The target is a DUF6794 domain-containing protein from Paenibacillus; the sequence shown may be one domain of it.

Target sequence: MRLRIDSLGGLIDYIIQNELTEKDKEFIVSIKESELIKLHFGLALYIRNNFELTDITKVPNLLKQYYDYKGIEKNSIGELFLHVDDISYDISIIIWERLRQLKA

Starting design, a minibinder of 93 residues: SRPRRELRRALREARRRLREVGISPAEARRIVRRSGRLRRAYRRALRRGEAPTFVLPEPESPLEAPANAMNAYLLAYEPAEDYGLEGLLEEED

The two are predicted to dock like this:
């Protein structure tokens, strides 16, 4: 389902609460730190393609919150090299960490 | 050469599989190209016996199917990159 959620925390909460099956959660929790490419290939790609992150201009509040999360200053070199793949991957890492904490 | 032709065939098949799960080959190539650090960590874990390869005939979760397709593409991508046949990676998306 394509849905535009213009909040970093809101998107993360929505995905965990509404989009992940129990088998998805089991798959994600099973991923070890050395296997994070599995997260990049699965969840991060899903996030980018299903929540309008291919055009980041459509989620300006999410982007602002992401800058705060990463410590990226506006008009900095870090902003120039920002890519939507990095955003979706970092969101997937937050989800991975949160799910592992819930299982602990 | 024969290895080059076989690798081109493997890449074409992998691209077909990607399309079947809704992943464009251009996106797949971009994702793999930008994943060097994660790929190296994964290869180190495989060499140490700490992680199995992606070898599942049937995915157990909806998120696993695209991950498996991407891994199949990676298995063709890495030989092309390792053997200096990068031109094959740019063919026919």
């Amino acid at each position: 389902m394509r849905l535009r959620i213009d909040s970093l925390g809101g998107l993360i909460d929505y995905i965990i609460q509404n989009e992940l099956t129990e088998k998805d959660k089991e798959f994600i929790v099973s991923i070890k730190e050395s296997e994070l490419i599995k997260l990049h290939f699965g969840l991060a790609l899903y996030i980018r393609n299903n929540f309008e992150l291919t055009d980041i201009t459509k989620v300006p509040n999410l982007l602002k919150q992401y800058y705060d999360y990463k410590g990226i200053e506006k008009n900095s070199i870090g902003e120039l090299f920002l890519h939507v793949d990095d955003i979706s991957y970092d969101i997937s890492i937050i989800i991975w960490e949160r799910l592992r904490q819930l299982k602990a | 050469s024969r290895p080059r032709r076989e690798l081109r065939r493997a890449l074409r098949e992998a691209r077909r599989r990607l399309r079947e799960v809704g992943i464009s080959p251009a996106e797949a190539r971009r994702i793999v190209r930008r994943s060097g650090r994660l790929r190296r960590a994964y290869r180190r874990a495989l060499r140490r016996g700490e992680a199995p390869t992606f070898v599942l005939p049937e995915p157990e979760s909806p998120l696993e199917a695209p991950a498996n397709a991407m891994n199949a593409y990676l298995l063709a991508y890495e030989p092309a990159e390792d053997y200096g046949l990068e031109g094959l990676l740019e063919e026919e998306d």

The structures and the binding effects described here are computed, not measured: plausible, but predictions only.

Q: Pro62 sits at the start of the binder's helix 4 and barely reaches the target's Thr21 and Asp24. Is binding impaired by arginine in place of Pro62?

A: Not at all; it's predicted to be enhanced, and this variant becomes the current lead. Arg62 forms salt bridges with the target's Glu19 and Asp24, hydrogen-bonds to the backbone of Glu19 and to Tyr46, and packs against Tyr46. Elsewhere, the binder's Glu60 now packs on Lys23, while Leu63 loses a backbone hydrogen bond to Asp24. A plausible reason is that proline, short and rigid, offers little here. Whether the new charge pairs matter, this variant alone can't say.

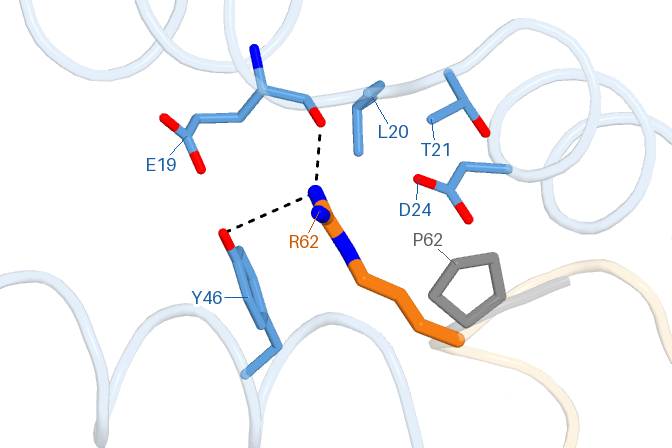
Arginine in place of Pro62, with the old side chain in gray, the new one in orange and the target's Glu19, Leu20, Thr21, Asp24 and Tyr46 in blue. Each close-up shows one of several predicted models, with close polar atoms joined by dashes; the text follows the consensus of the predictions, so the two can differ.

Q: Next door in helix 4, the binder's Leu63 nestles among the target's Asp24, Phe27, Ile28, Leu43 and Tyr46. Any binding benefit from arginine in place of Leu63?

A: None. It's a large predicted liability, and the current lead stays as it was. The model no longer finds a clear placement for the binder, so there are no new contacts to read. The likely reason is that a long, charged side chain is a poor substitute for a greasy one among mostly hydrophobic neighbours, even with Asp24 close by.

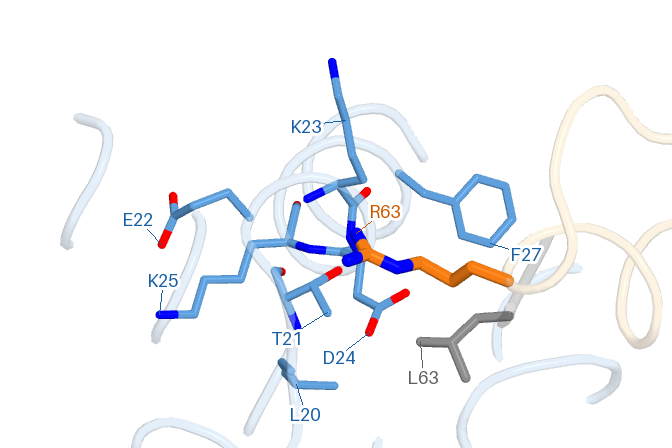
Arginine in place of Leu63, laid onto the earlier design's pose, near target residues including Asp24 and Phe27.

Q: Glu60 lies in the loop just before helix 4, where it packs on the target's Lys23 and forms a salt bridge with it. How does glycine in place of Glu60 change affinity for the target?

A: It probably lowers it, and by a lot; the current lead is kept. The predicted complex loses its definition, leaving no contacts to compare. Glycine has no side chain to pair with Lys23, which probably contributes, though one lost salt bridge may not account for so large a drop.

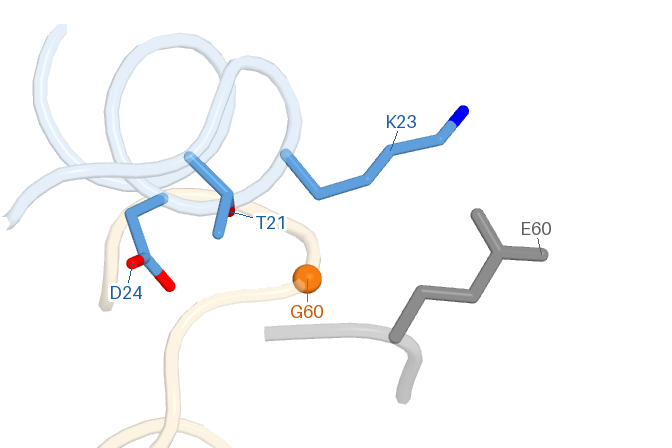
Glycine in place of Glu60, laid onto the earlier design's pose, with the target's Thr21, Lys23 and Asp24.

Q: Ala45, in the binder's helix 3, only grazes the target's Ser34. So if I introduce aspartate in place of Ala45, does binding go down?

A: Yes, it's predicted to drop, plainly though not drastically, so the current lead stands. Asp45 does gain a hydrogen bond to Ser34, while the binder's Arg62, far along the chain, loses its hydrogen bond to Tyr46. The contacts don't really explain the result. What they do show is that an added hydrogen bond need not bring a better prediction.

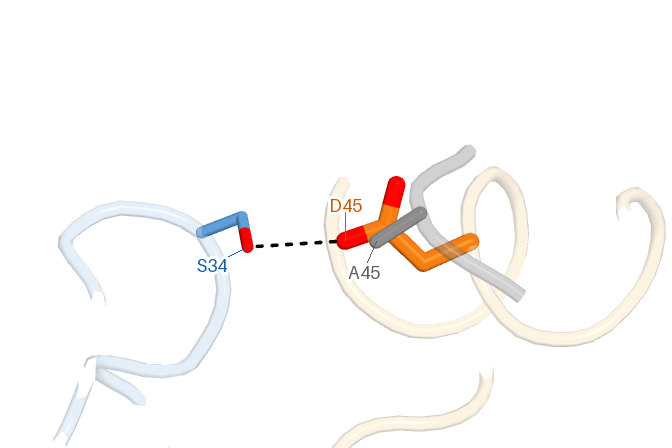
Aspartate in place of Ala45, beside the target's Ser34.

Q: Met70, in helix 4, packs against the target's Phe41. Is binding impaired by lysine in place of Met70?

A: Yes, severely impaired, according to the prediction, and the variant is set aside. The binder loses its well-defined position on the target. Lysine is about as long as methionine but carries a positive charge, so the probable trouble is polarity: charge is costly to bury where a greasy side chain had been resting on an aromatic ring.

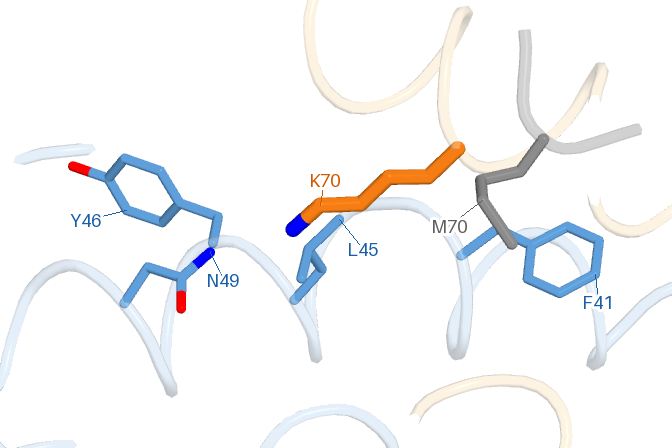
Lysine in place of Met70, laid onto the earlier design's pose, with the target's Phe41, Leu45, Tyr46 and Asn49.

Q: Glu64, in the first turns of helix 4, packs on the target's Phe27. Any binding benefit from aspartate in place of Glu64?

A: No; the mutation is a large liability in the prediction, and the current lead doesn't change. The modelled interface becomes too uncertain to interpret. Aspartate keeps the negative charge but is shorter, so lost reach towards Phe27 is one possible reason. The single recorded contact seems too little to explain the full size of the fall.

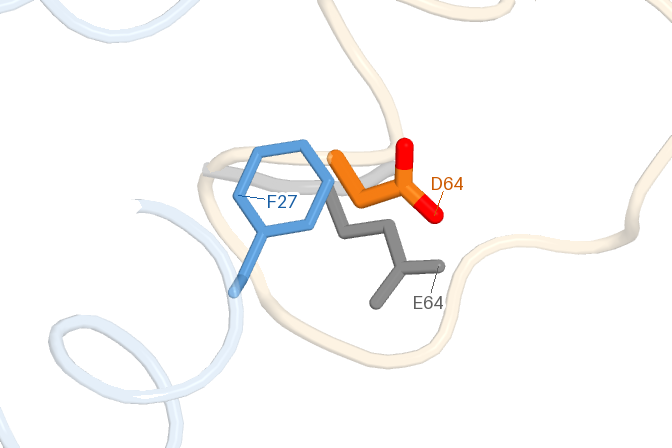
Aspartate in place of Glu64, near the target's Phe27.

Q: Back to position 62, where the current lead has Arg62 with its salt bridges to the target's Glu19 and Asp24, its hydrogen bonds to Tyr46 and the Glu19 backbone, and its packing on Tyr46. How does methionine in place of Arg62 change affinity for the target?

A: It probably leaves it about unchanged, and the current lead keeps its arginine. Met62 has none of those side-chain contacts; what appears instead is a hydrogen bond from its own backbone to Asp24. Since the charge pairs can go without a predicted cost, they are probably not what makes arginine preferable to the original proline.

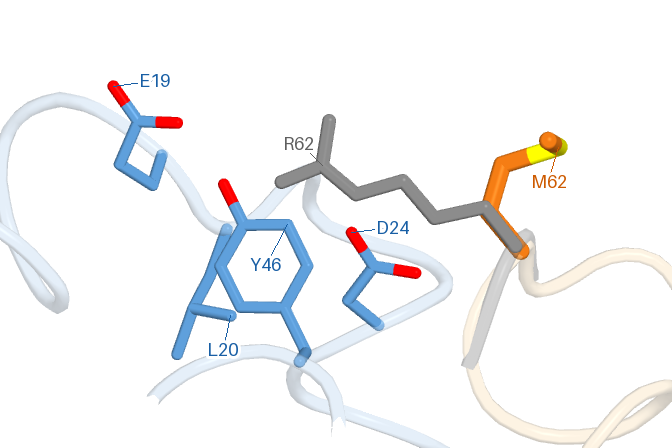
Methionine in place of Arg62, with the target's Glu19, Leu20, Asp24 and Tyr46.

Q: Ala67, in helix 4, is a small residue packed against the target's Phe41. So if I introduce aspartate in place of Ala67, does binding go down?

A: Yes, the predicted drop is large, and the current lead is retained. No dependable arrangement of the two proteins emerges from the model. Aspartate is both bulkier than alanine and charged, and either property could be unwelcome in a close contact with an aromatic ring. This variant can't separate the two.

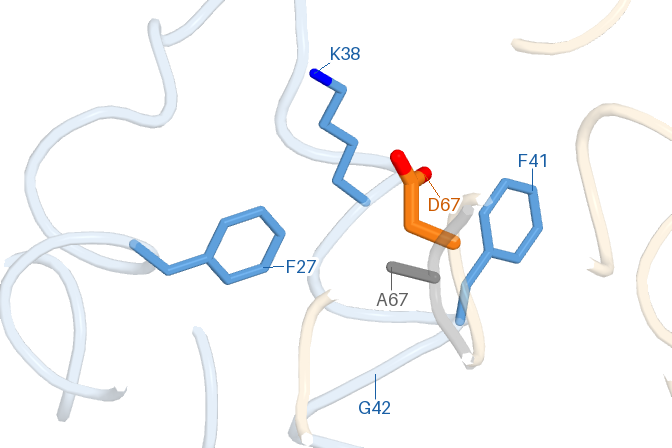
Aspartate in place of Ala67, with the target's Phe27, Lys38, Phe41 and Gly42.

Q: Ile31, in the binder's helix 2, packs on the target's His40 and Phe41. Is binding impaired by leucine in place of Ile31?

A: No, it's preserved as far as the prediction can tell, with no gain that would displace the current lead. Leu31 packs on Phe41 and Leu45, and its backbone hydrogen-bonds to His40. Nearby, the binder's Arg34 also packs on Asp85. The two side chains are equally greasy and similar in size, which probably makes them interchangeable here.

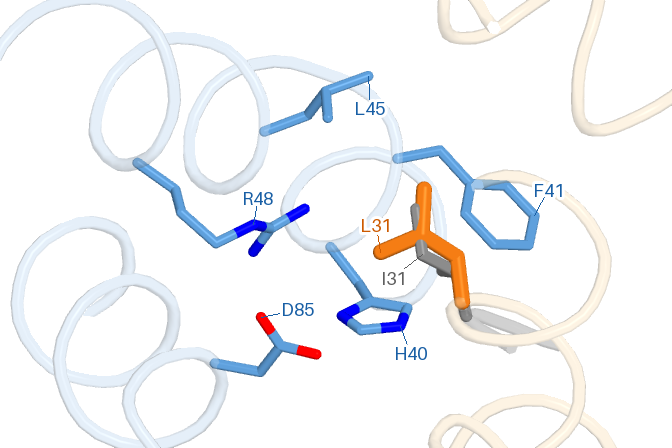
Leucine in place of Ile31, with the target's His40, Phe41, Leu45, Arg48 and Asp85.

Q: Arg30, also in helix 2, has mixed company on the target: a salt bridge with Asp85, but the like charge of Arg48 close by. Any binding benefit from aspartate in place of Arg30?

A: No benefit, no harm: the predicted result is about the same, and the current lead remains. Asp30 makes no steady contact with the target, while the binder's Ser61, in a distant loop, now packs on Asp24. Perhaps losing an attraction and a repulsion together roughly balances out.

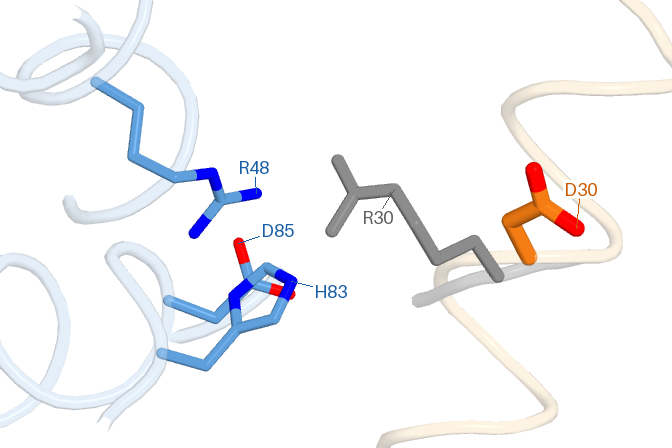
Aspartate in place of Arg30, with the target's Arg48, His83 and Asp85.

Q: Pro66 lies within helix 4 and barely meets the target's Phe41. How does leucine in place of Pro66 change affinity for the target?

A: It probably raises it, and strongly; this variant becomes the current lead, carrying Arg62 and Leu66 together. Leu66 packs on Gly42, Leu45 and Tyr46. Other contacts shift too: the binder's Glu27 hydrogen-bonds to Asn49, Ser61 packs on Asp24 and the backbone of Leu63 hydrogen-bonds to Asp24, while Glu60 stops packing on Lys23 and Arg62 loses its hydrogen bond to Tyr46. The likeliest reason is the new greasy contact, where proline had offered almost none.

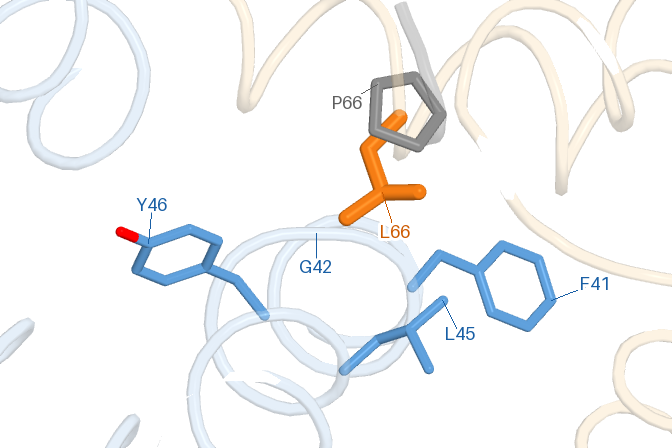
Leucine in place of Pro66, with the target's Phe41, Gly42, Leu45 and Tyr46.

Q: In the loop before helix 4, Glu60 of the current lead still holds its salt bridge with the target's Lys23. So if I introduce aspartate in place of Glu60, does binding go down?

A: Yes, it's expected to drop, by a clear but not extreme margin, so glutamate stays in the current lead. Asp60 hardly touches Lys23. The binder's Arg34 and Ser35 pick up hydrogen bonds to His83 and His40, but Val32 loses its packing on Phe41, Tyr42 its packing on Glu35, and Leu63 its backbone hydrogen bond to Asp24. The charge is the same and the side chain shorter, so reach is the probable issue.

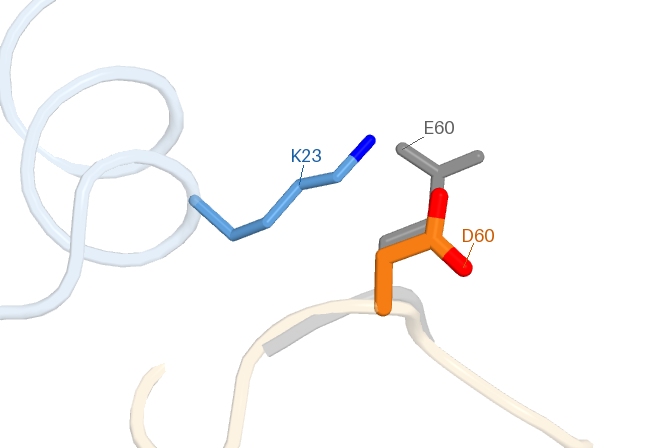
Aspartate in place of Glu60, near the target's Lys23.

Q: Asn71, further along helix 4, scarcely brushes the target's Phe41. Is binding impaired by valine in place of Asn71?

A: On the contrary, it's predicted to be enhanced, by a plain margin, and the current lead now carries Arg62, Leu66 and Val71. Val71 packs on Lys38 and Phe41. Around it, the binder's Ile31 gains a backbone hydrogen bond to His40, Ser35 packs on Ile37 and Leu38 packs on Leu36; Phe54, Ala67 and Met70 lose contacts with Lys38, Phe41 and Leu45 respectively. A compact, less polar side chain probably suits this spot better than asparagine's amide.

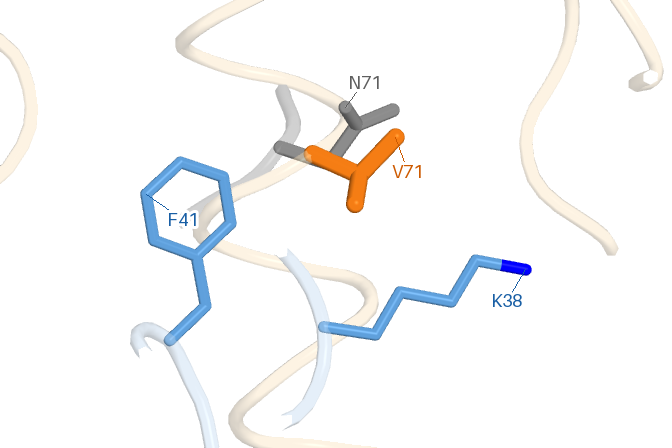
Valine in place of Asn71, with the target's Lys38 and Phe41.

Q: Val71 now packs on the target's Lys38 and Phe41. Any binding benefit from threonine in place of Val71?

A: No benefit and no harm, by the prediction, so valine stays in the current lead. Thr71 touches Lys38 and Phe41 only lightly, while the binder's Arg62 packs on Tyr46 again. Threonine is close to valine in size and shape, which may be why the swap is tolerated despite its hydroxyl group.

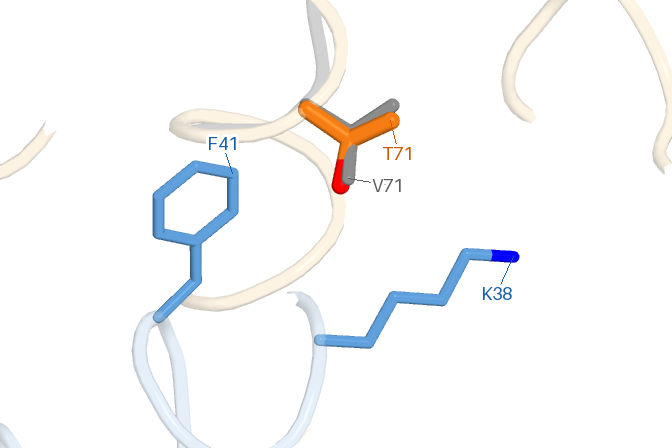
Threonine in place of Val71, with the target's Lys38 and Phe41.

Q: Glu64 in helix 4 still rests on the target's Phe27, with no charged partner on the target in view. How does leucine in place of Glu64 change affinity for the target?

A: It probably lowers it severely, and the current lead is unchanged. The model can't place the binder with any assurance. Leucine might look like a natural partner for a phenylalanine, so the contacts don't explain this result. They only caution that a greasy neighbour doesn't guarantee that a greasy replacement will do.

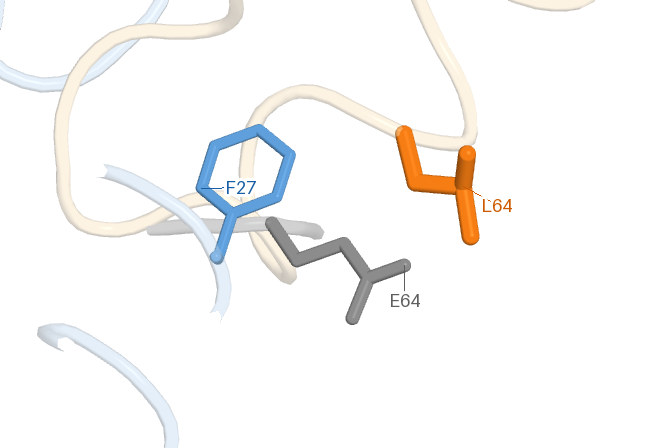
Leucine in place of Glu64, laid onto the earlier design's pose, near the target's Phe27.

Q: Leu74, the furthest along helix 4 of the residues facing the target, packs on Phe41. So if I introduce tyrosine in place of Leu74, does binding go down?

A: No, it's predicted to hold steady, and the current lead keeps leucine. Tyr74 still packs on Phe41. The binder's Glu50 gains a backbone hydrogen bond to Ser34 and Phe54 packs on Ile37 and Lys38, while the recent contacts of Ile31 with the His40 side, Ser35 with Ile37 and Leu38 with Leu36 disappear. An aromatic ring can probably cover Phe41 about as well as leucine does.

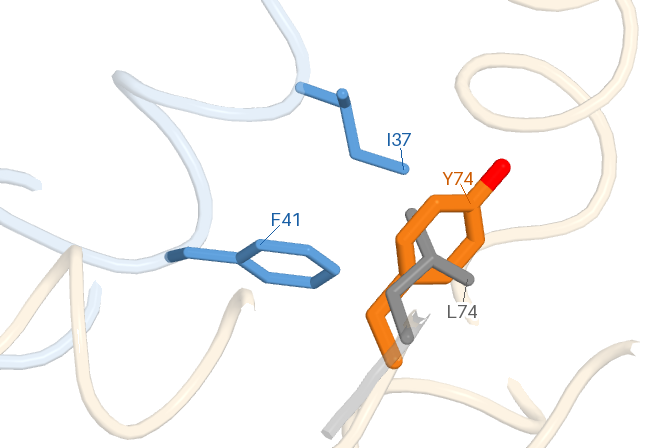
Tyrosine in place of Leu74, with the target's Ile37 and Phe41.

Q: Ala51, in the loop after helix 3, packs on the target's Glu35. Is binding impaired by valine in place of Ala51?

A: No, the prediction is essentially unchanged, and alanine remains in the current lead. Val51 packs on Glu35 just as before. The binder's Ile31 loses its packing on His40 and its backbone hydrogen bond there, and Ser35 lets go of Ile37. Valine is only modestly larger and equally uncharged, so the loop probably has room for it.

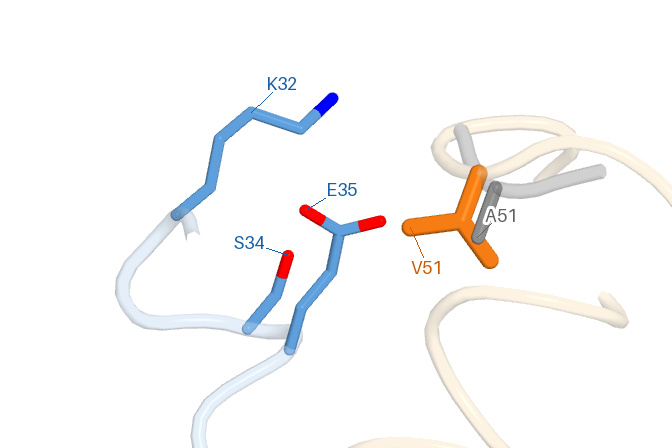
Valine in place of Ala51, with the target's Lys32, Ser34 and Glu35.

Q: Leu63, in helix 4, packs on the target's Asp24, Leu43 and Tyr46, and its backbone hydrogen-bonds to Asp24. Any binding benefit from phenylalanine in place of Leu63?

A: No gain and no loss is predicted, so the current lead keeps Leu63. Phe63 spreads over more of the target, packing on Leu20, Asp24, Phe27, Leu43 and Tyr46, but the backbone hydrogen bond to Asp24 goes. Tyr42, Glu60 and Arg62 of the binder gain contacts, while Ile31, Ser35 and Leu38 lose some. Both side chains are greasy, which probably is what this site asks for; the extra size brings no predicted advantage.

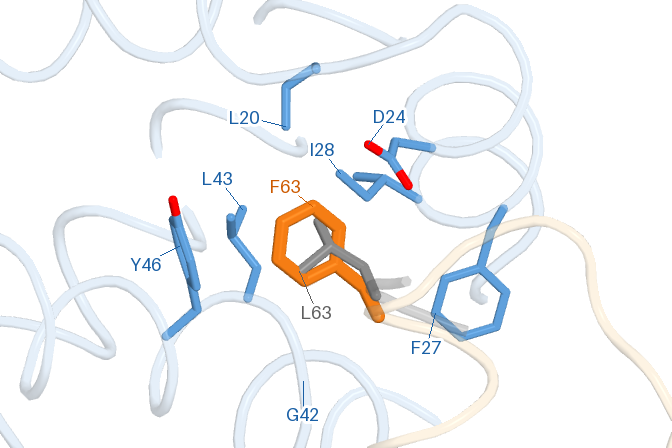
Phenylalanine in place of Leu63, with target residues including Leu20, Asp24, Phe27, Leu43 and Tyr46.

Q: So which design is the overall best?

A: The one carrying arginine at 62, leucine at 66 and valine at 71, all in helix 4. It is predicted to bind far better than the starting design.

Final design: SRPRRELRRALREARRRLREVGISPAEARRIVRRSGRLRRAYRRALRRGEAPTFVLPEPESRLEALANAMVAYLLAYEPAEDYGLEGLLEEED

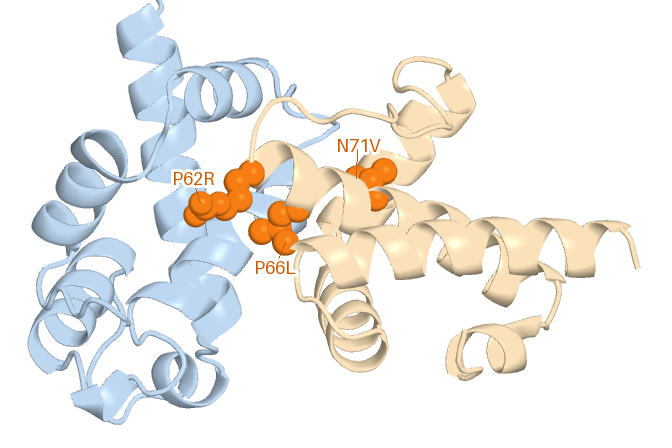
The whole final complex, with the target in pale blue, the binder in pale orange and the side chains that differ from the start as orange spheres.

Q: What does this target want from a binder?

A: The predictions favor a helix that lays greasy side chains along the target's Phe41, Gly42, Leu45 and Tyr46. In helix 4, position 66 favors leucine over proline, position 63 accepts leucine or phenylalanine but not arginine, and position 74 accepts leucine or tyrosine. Position 70 favors methionine over lysine, and position 67 favors small alanine over aspartate. At 71, valine or threonine looks better than asparagine. Helix 2 adds a greasy contact at 31, where isoleucine and leucine do equally well.

Charge helps only in particular places. Position 60 wants glutamate facing Lys23, since both the shorter aspartate and glycine fare worse. Position 64 also favors glutamate, over aspartate and leucine alike, for reasons the contacts leave open. At 62, arginine improves on proline, but methionine matches it, so its salt bridges look dispensable; the same goes for the arginine at 30, which aspartate can replace. Arg34, with its salt bridges to Asp85 and Asp86, looks useful in the model but was never varied.

What to avoid, then, is a charge placed where helix 4 meets the greasy surface, a shortened side chain at 60 or 64, and aspartate at 45, even though it finds a hydrogen bond there.